# Designing a minibinder against a Streptomyces DUF4259 protein

The binder covers an acidic surface on a DUF4259 domain-containing protein from Streptomyces, made up of the N-terminal loop and parts of several helices. The starting design has 63 residues, arranged as a short leading loop and two helices.

Target sequence: MGTWDIGPFDNDTAADFAGNLDEAALEEREAMIRGVLKRAAGPADFLGIHDGERAVGAAALVVAQHSDCDRPCSNYGPSEPLPELPADLRMLAVDALDQVVSNQSELAELWAEAANWSKWRQDITRLRDVLDPPIPPQEEALFEI

Starting binder: GPRPPANAEEYRRAQDRREALLQMIGAILRSGDTSPRAQSSLDYLYDELRSVERRMAAYRRAQ

Backbone model:
Amino acid sequence: MGTWDIGPFDNDTAADFAGNLDEAALEEREAMIRGVLKRAAGPADFLGIHDGERAVGAAALVVAQHSDCDRPCSNYGPSEPLPELPADLRMLAVDALDQVVSNQSELAELWAEAANWSKWRQDITRLRDVLDPPIPPQEEALFEI
Amino acid sequence: GPRPPANAEEYRRAQDRREALLQMIGAILRSGDTSPRAQSSLDYLYDELRSVERRMAAYRRAQ
């Protein structure tokens, strides 16, 4: 947690999204998170900066709820509770994060110009790997229930 | 908008973000790209830069 170099809500776009979640009715917050992730994960051949930054923020919220990670970034992330997020958001977030780091991402293109771009990419990969950890083939459920 | 940093770690992240923003802005300016998309990106990046500088200044006042 405290080792992240680039916080998911350190930018205005993600922080504003967090504020919008706080202002929305509790039952609307899942759909807001899903919509952000769907826009980023979609088949479009271009992902703009704003959609990319919101997607990283939304994915961080999915990570915080579906893992033993202690908490989201509370100072910049949403301050109000989220509903229980359905399990299908895990793979949607993985797909969105893959688009954020792809050649179609304006955000990735801009970060490539920064000296610390590898730390940004590493932070995104850590979020992704929490949601879809690599599993060696021999560990798949060969011994079933 | 984003809240000021709450601790030294968040302040260091803000410093790193400021540096990254300056590098991104510089790259667009050096490219010579004057398209509407490049201008929109610059407008956003400059707004982000002003925002992070305000947050850093607020943290320093609270120290």

Every structure and every effect on binding described here is computed, and none is measured. Each round makes replacements in the template, meaning the best design so far, and is judged against it.

## Round 1: P5→K/Y44→N

Binder P5, in the leading loop, only grazes target Y76. Binder Y44, on helix 2, hydrogen-bonds to target T13 and E53 and rests against I49 and H50.

The variant is predicted to engage the target far less strongly than the template does. It has no reliable modelled placement. Losing the well-connected tyrosine is the likelier cause, although the lysine may contribute.

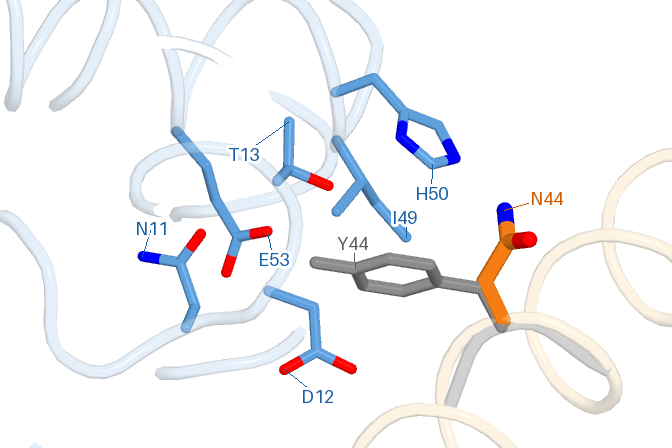
Y44→N, overlaid on the template's pose near target T13, I49, H50 and E53, with the old side chain gray, the new one orange and target residues blue. In every panel, a dashed line is a polar contact in that particular model; the discussion ignores those that don't recur across predictions.

## Round 2: E9→S/R13→Y

On helix 1, binder E9 brushes target W4, while binder R13 lies against target D5 and I6 and forms a salt bridge with D10.

Under this pair, predicted affinity moves downward. S9 makes no consistent contact, and Y13 meets target I6, G7 and D10 without a charge to offer. Binder R55 picks up a salt bridge to D10, but that may not make up for the one lost. The two replacements cannot be judged separately.

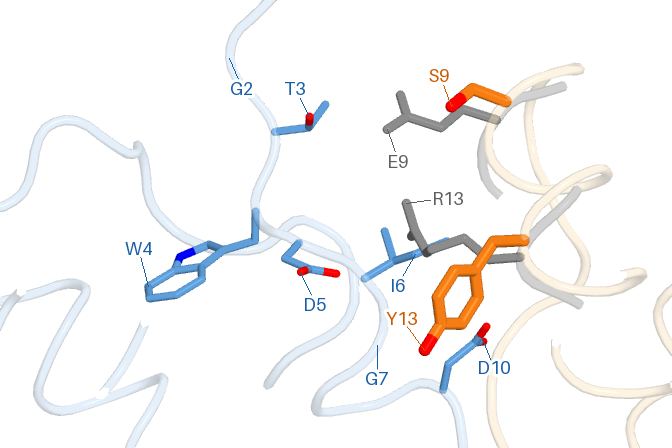
E9→S/R13→Y beside target W4, D5, I6, G7 and D10.

## Round 3: A27→L

Binder A27, on helix 1, sits against target E113.

The replacement appears to compromise modelled binding. Leucine meets the same glutamate and finds no new partner, while binder R55 loses its hydrogen bond to the backbone of target D10. The extra bulk may fit poorly where the helix passes close to the target.

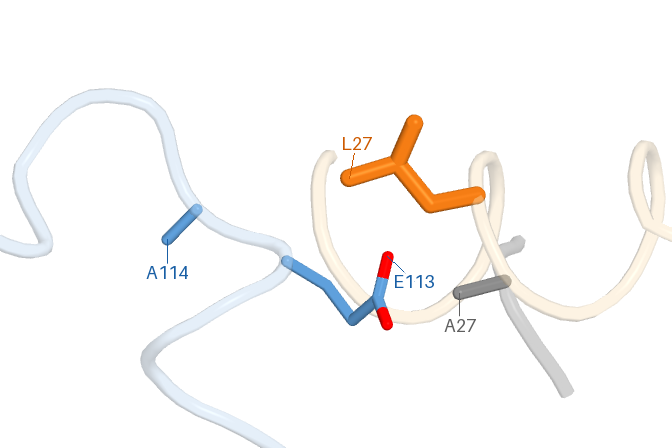
A27→L beside target E113 and A114.

## Round 4: R17→Y

Binder R17, on helix 1, touches target D10 and N11 and forms a salt bridge with E53.

Predicted binding goes up, and this variant becomes the template. Y17 lies against target I6 and N11, and neighbouring binder D16 also reaches I6. Covering that nonpolar side chain with a fairly rigid ring seems to be worth more than the salt bridge given up.

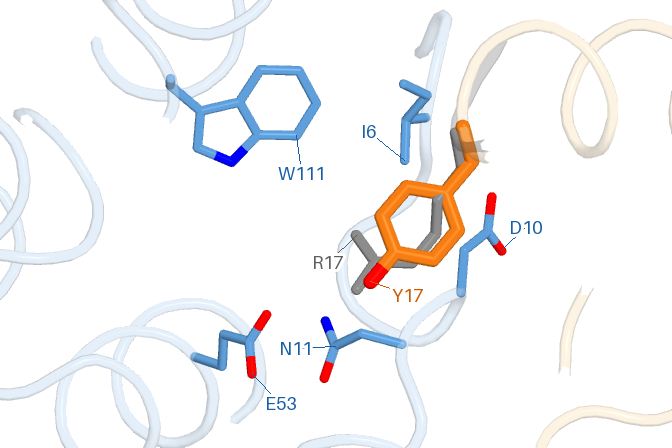
R17→Y among target I6, D10, N11, E53 and W111.

## Round 5: L45→R

Binder L45, on helix 2, makes a hydrophobic contact with target L110.

This variant is expected to hold the target much more weakly than the template does. Arginine only skims target L110 and W111, the binder moves, and binder A20 comes away from W111. A charged group is probably costly in this nonpolar patch, even on an acidic target.

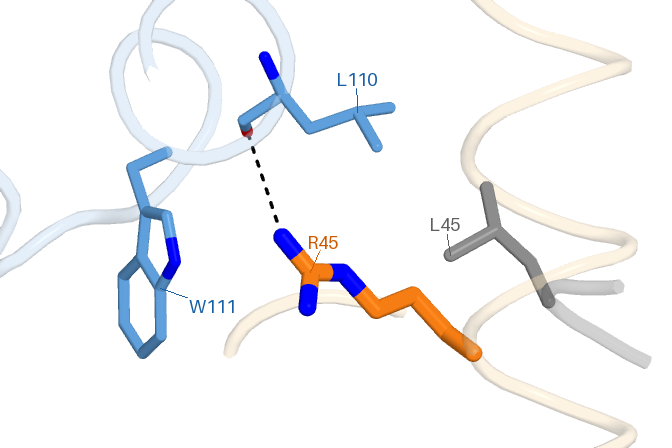
L45→R beside target L110 and W111.

## Round 6: R55→H

Binder R55, late in helix 2, hydrogen-bonds to the backbone of target D10 and forms a salt bridge with D12.

Computed affinity hardly moves, and the template keeps arginine. H55 has no lasting contact with the target, which suggests that these polar links at the edge of the site add little. Water may compete well for them.

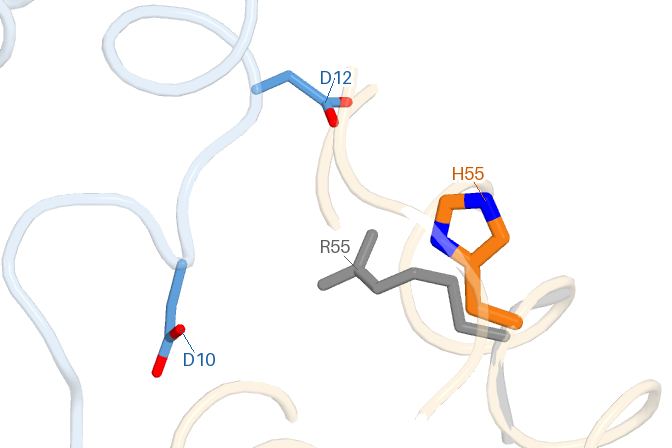
R55→H near target D10 and D12.

## Round 7: Y44→S

In the current template, binder Y44 nestles against target I49, H50 and E53 and hydrogen-bonds to T13 and E53.

Serine appears to weaken predicted binding. It retains only the contact with target H50, and the binder slides, breaking the salt bridge from binder R13 to target D10. Serine has a hydroxyl but presumably lacks the reach to put it where tyrosine does.

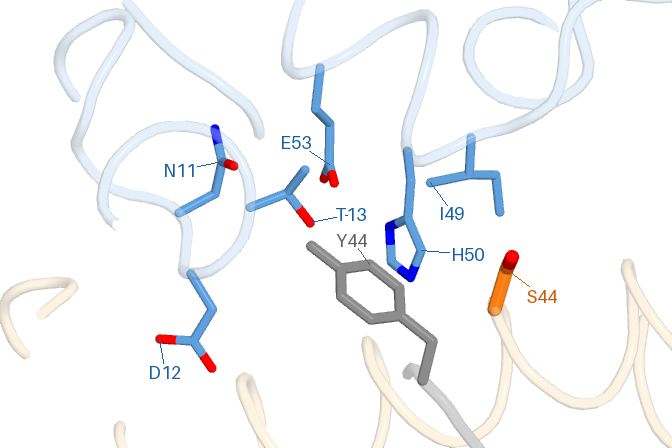
Y44→S with target T13, I49, H50 and E53.

## Round 8: Y44→A

Alanine removes both the ring and the hydroxyl through which binder Y44 meets target T13, I49, H50 and E53.

Modelled binding goes down. A44 touches only target H50, the binder moves, and the salt bridge from binder R13 to target D10 is again lost. The resemblance to serine suggests that the full-length tyrosine helps hold the whole binder in register.

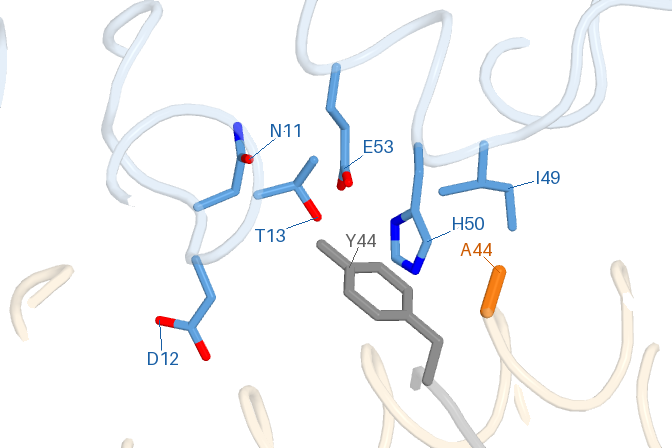
Y44→A with target T13, I49, H50 and E53.

## Round 9: G1→L/R30→K

Binder G1 has fleeting contact with target D12, A15 and D16. Binder R30, on helix 1, has no regular partner on the target.

The variant is predicted to engage the target about as strongly as the template, which stays in place. L1 just brushes target A15 and D16, and K30 remains unengaged. Both positions seem too peripheral for these changes to matter.

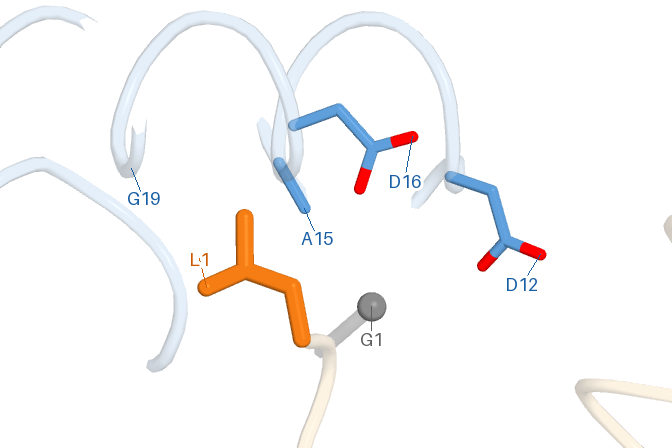
G1→L near target D12, A15 and D16.

## Round 10: R13→Q/Y44→N

Binder R13 lies against target D5 and pairs with D10. Binder Y44 links target T13, I49, H50 and E53.

Under these replacements, expected affinity falls sharply. Q13 turns to target W4, touching it and hydrogen-bonding to its backbone, while N44 keeps only H50. The binder is displaced, and its Y17 leaves target I6 and N11. Giving up attachments on both helices probably explains the drop, though each one's share is unknown.

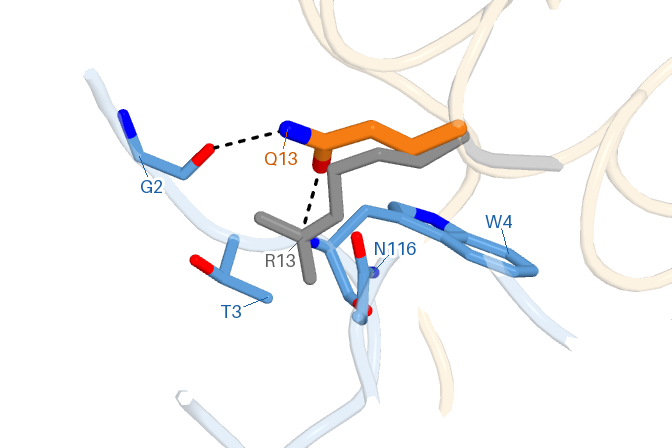
R13→Q near target W4 and N116, with the template overlaid on the variant's pose.

## Round 11: R13→N/S41→Y

Binder R13 supplies the salt bridge to target D10, and binder S41, on helix 2, hydrogen-bonds to target E106.

The pair appears to compromise predicted binding severely. The binder docks differently, with N13 hydrogen-bonded to target N116 and Y41 against I49 and E106, bonding to the latter's backbone. The missing charge, the bulky new ring or both could be responsible.

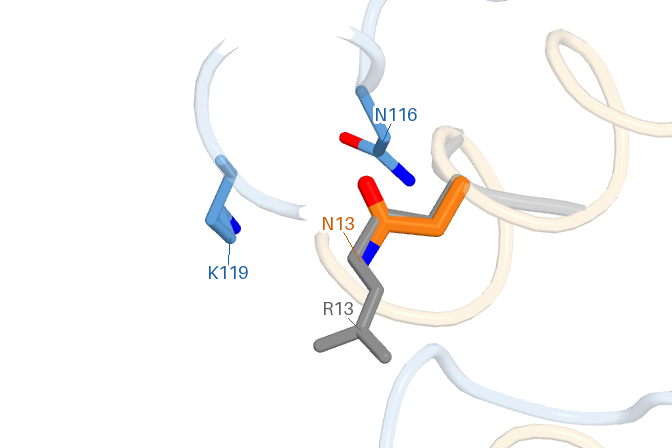
R13→N near target N116 and K119, with the template overlaid on the variant's pose.

## Round 12: A27→K

Lysine puts a long, positive side chain where binder A27 meets target E113.

Computed binding goes down. K27 forms salt bridges with target E109 and E113, but the binder sits in a different orientation. Together with the leucine result, this suggests that the original fit depends on a small residue here, however well a larger one matches the local charge.

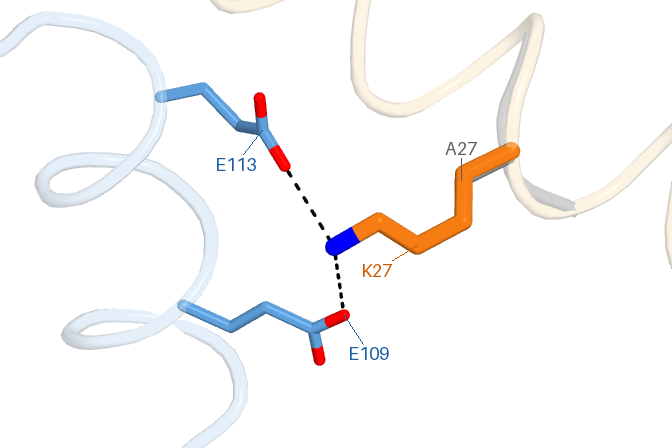
A27→K with target E109 and E113, the template overlaid on the variant's pose.

## Round 13: R3→E/A20→K

Binder R3, in the leading loop, lightly touches target N75. Binder A20, on helix 1, rests on target W111.

The variant is modelled as engaging the target far more weakly than the template. E3 makes no dependable contact, and K20 loses target W111, merely glancing off I6 and N116. Lysine is probably too long and polar for alanine's place, although reversing the charge at position 3 may also hurt near an acidic surface.

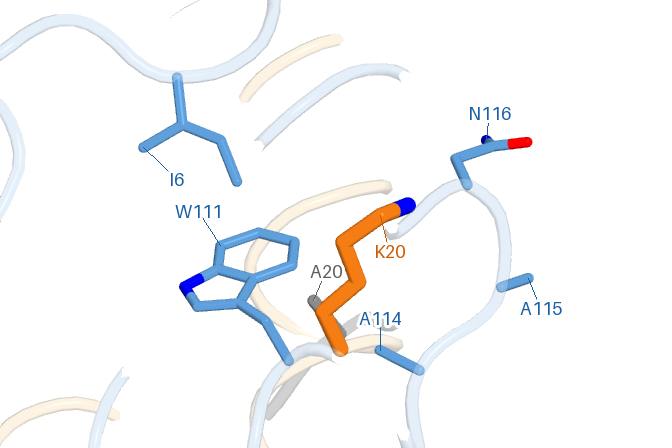
A20→K among target I6, W111 and N116.

## Round 14: Y17→W

Tryptophan enlarges the ring with which binder Y17 covers target I6 and N11.

Predicted affinity drops steeply. W17 lies instead against target T3, L110, W111 and A114, and the binder shifts, pulling its P2 away from target D10, N11 and A15. The space that accommodates tyrosine apparently cannot take the larger ring without disturbing the rest of the interface.

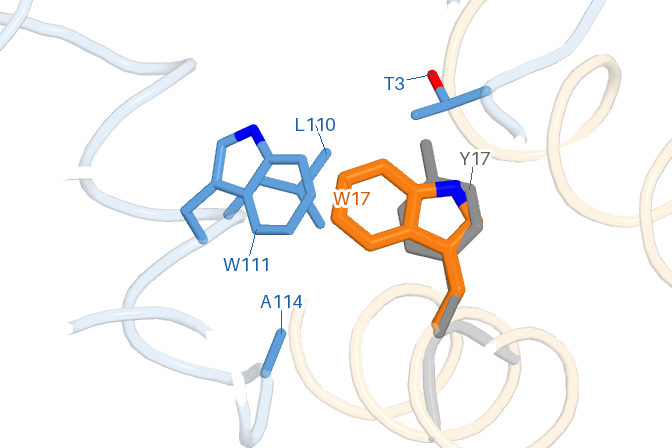
Y17→W with target T3, L110, W111 and A114, the template overlaid on the variant's pose.

## Round 15: A6→T/S41→R

Binder A6, in the leading loop, makes no persistent target contact. Binder S41 hydrogen-bonds to target E106.

The pair appears to boost computed binding, and both replacements enter the template. T6 stays clear of the target, whereas R41 lies along target E106 and forms salt bridges with E106 and E109. A flexible cation reaching these glutamates is the plausible source of the gain, though neither replacement is tested alone.

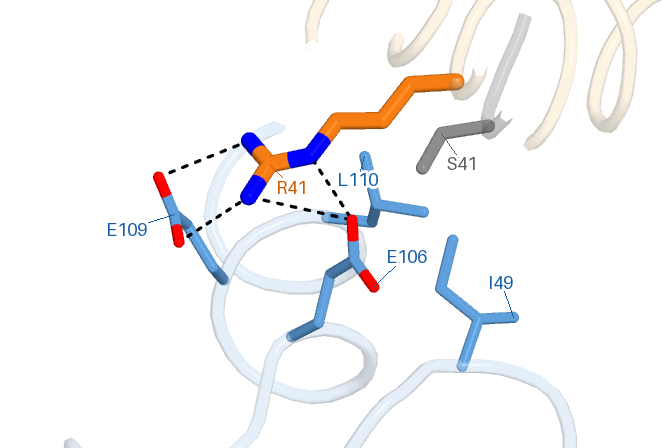
S41→R with target I49, E106, E109 and L110.

## Round 16: P4→L/Q23→Y

Binder P4 grazes target Y76. Binder Q23, on helix 1, touches target A114 and A115 and hydrogen-bonds to the A115 backbone.

Expected binding goes down. L4 still only grazes target Y76, and Y23 keeps both alanine contacts but loses the hydrogen bond. That loss could explain the result, as could a floppier loop without its proline.

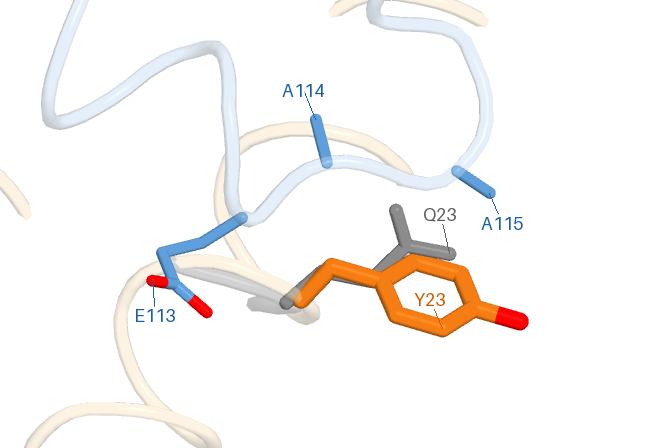
Q23→Y beside target E113, A114 and A115.

## Round 17: M24→L

Binder M24, on helix 1, fits against target L110 and W111.

The leucine variant is predicted to engage the target less strongly than the template does. L24 keeps both contacts and adds target A114, so its own contacts do not explain the decline. Elsewhere, binder E10 loses its hydrogen bond to target N75 and binder D16 leaves target I6. Branched leucine may seat the helix less comfortably than flexible methionine.

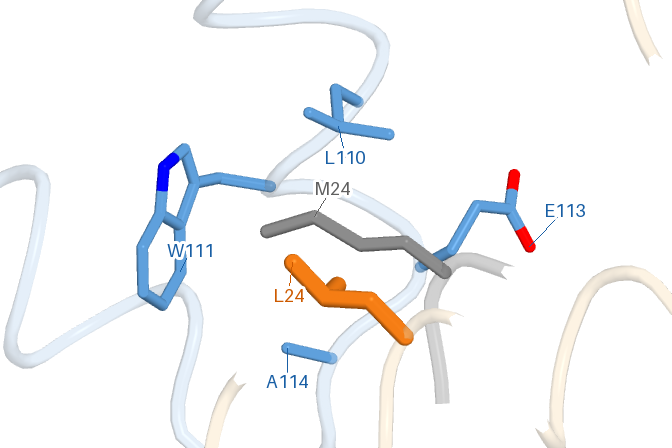
M24→L against target L110, W111 and A114.

## Round 18: Y44→E

Binder Y44 now contacts target I49, H50, E53 and L110 and hydrogen-bonds to E53.

With glutamate, modelled affinity moves far downward. E44 touches target H50 and hydrogen-bonds to the I49 backbone, but lies close to the similarly charged E106, and the binder shifts. Repulsion probably compounds the loss of the ring.

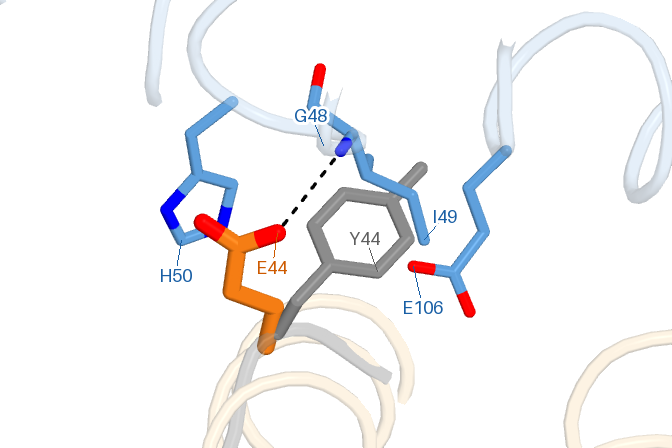
Y44→E near target I49, H50 and E106, with the template overlaid on the variant's pose.

## The final design: A6→T/R17→Y/S41→R

The best design is the template from round 15. It is predicted to bind far better than the starting design, and its interface is modelled with confidence.

Final binder: GPRPPTNAEEYRRAQDYREALLQMIGAILRSGDTSPRAQSRLDYLYDELRSVERRMAAYRRAQ

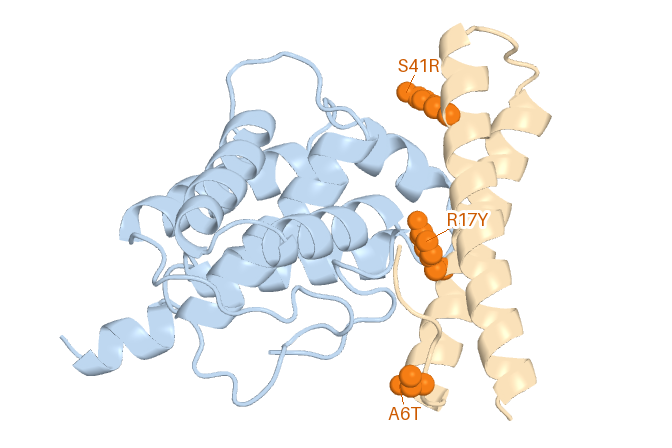
The final complex, with the target pale blue, the binder pale orange and the side chains changed by A6→T/R17→Y/S41→R as orange spheres.

## What this target wants from a binder

The predictions favor a closely fitted, uncharged core. Binder position 44 does best as tyrosine, spanning target I49, H50 and L110 and hydrogen-bonding to E53. Position 17 also favors tyrosine, over arginine or tryptophan, against target I6, N11 and W111. The target's L110 and W111 patch is best served by binder M24 and L45. Alanine is preferred at 27 and probably at 20.

Around that core, the predictions favor arginine at binder position 41 for target E106 and E109, arginine at 13 for target D10, and glutamine at 23 for the target A115 backbone, though all three rest on paired replacements. Binder positions 1, 30 and 55 look tolerant of the changes tried.

The changes to avoid, by these predictions, are a small or acidic residue at binder position 44, more bulk at 17 or 27, and long cations at 45 or probably 20. Positive charge seems to help on this acidic surface only where it reaches a carboxylate without moving the helices.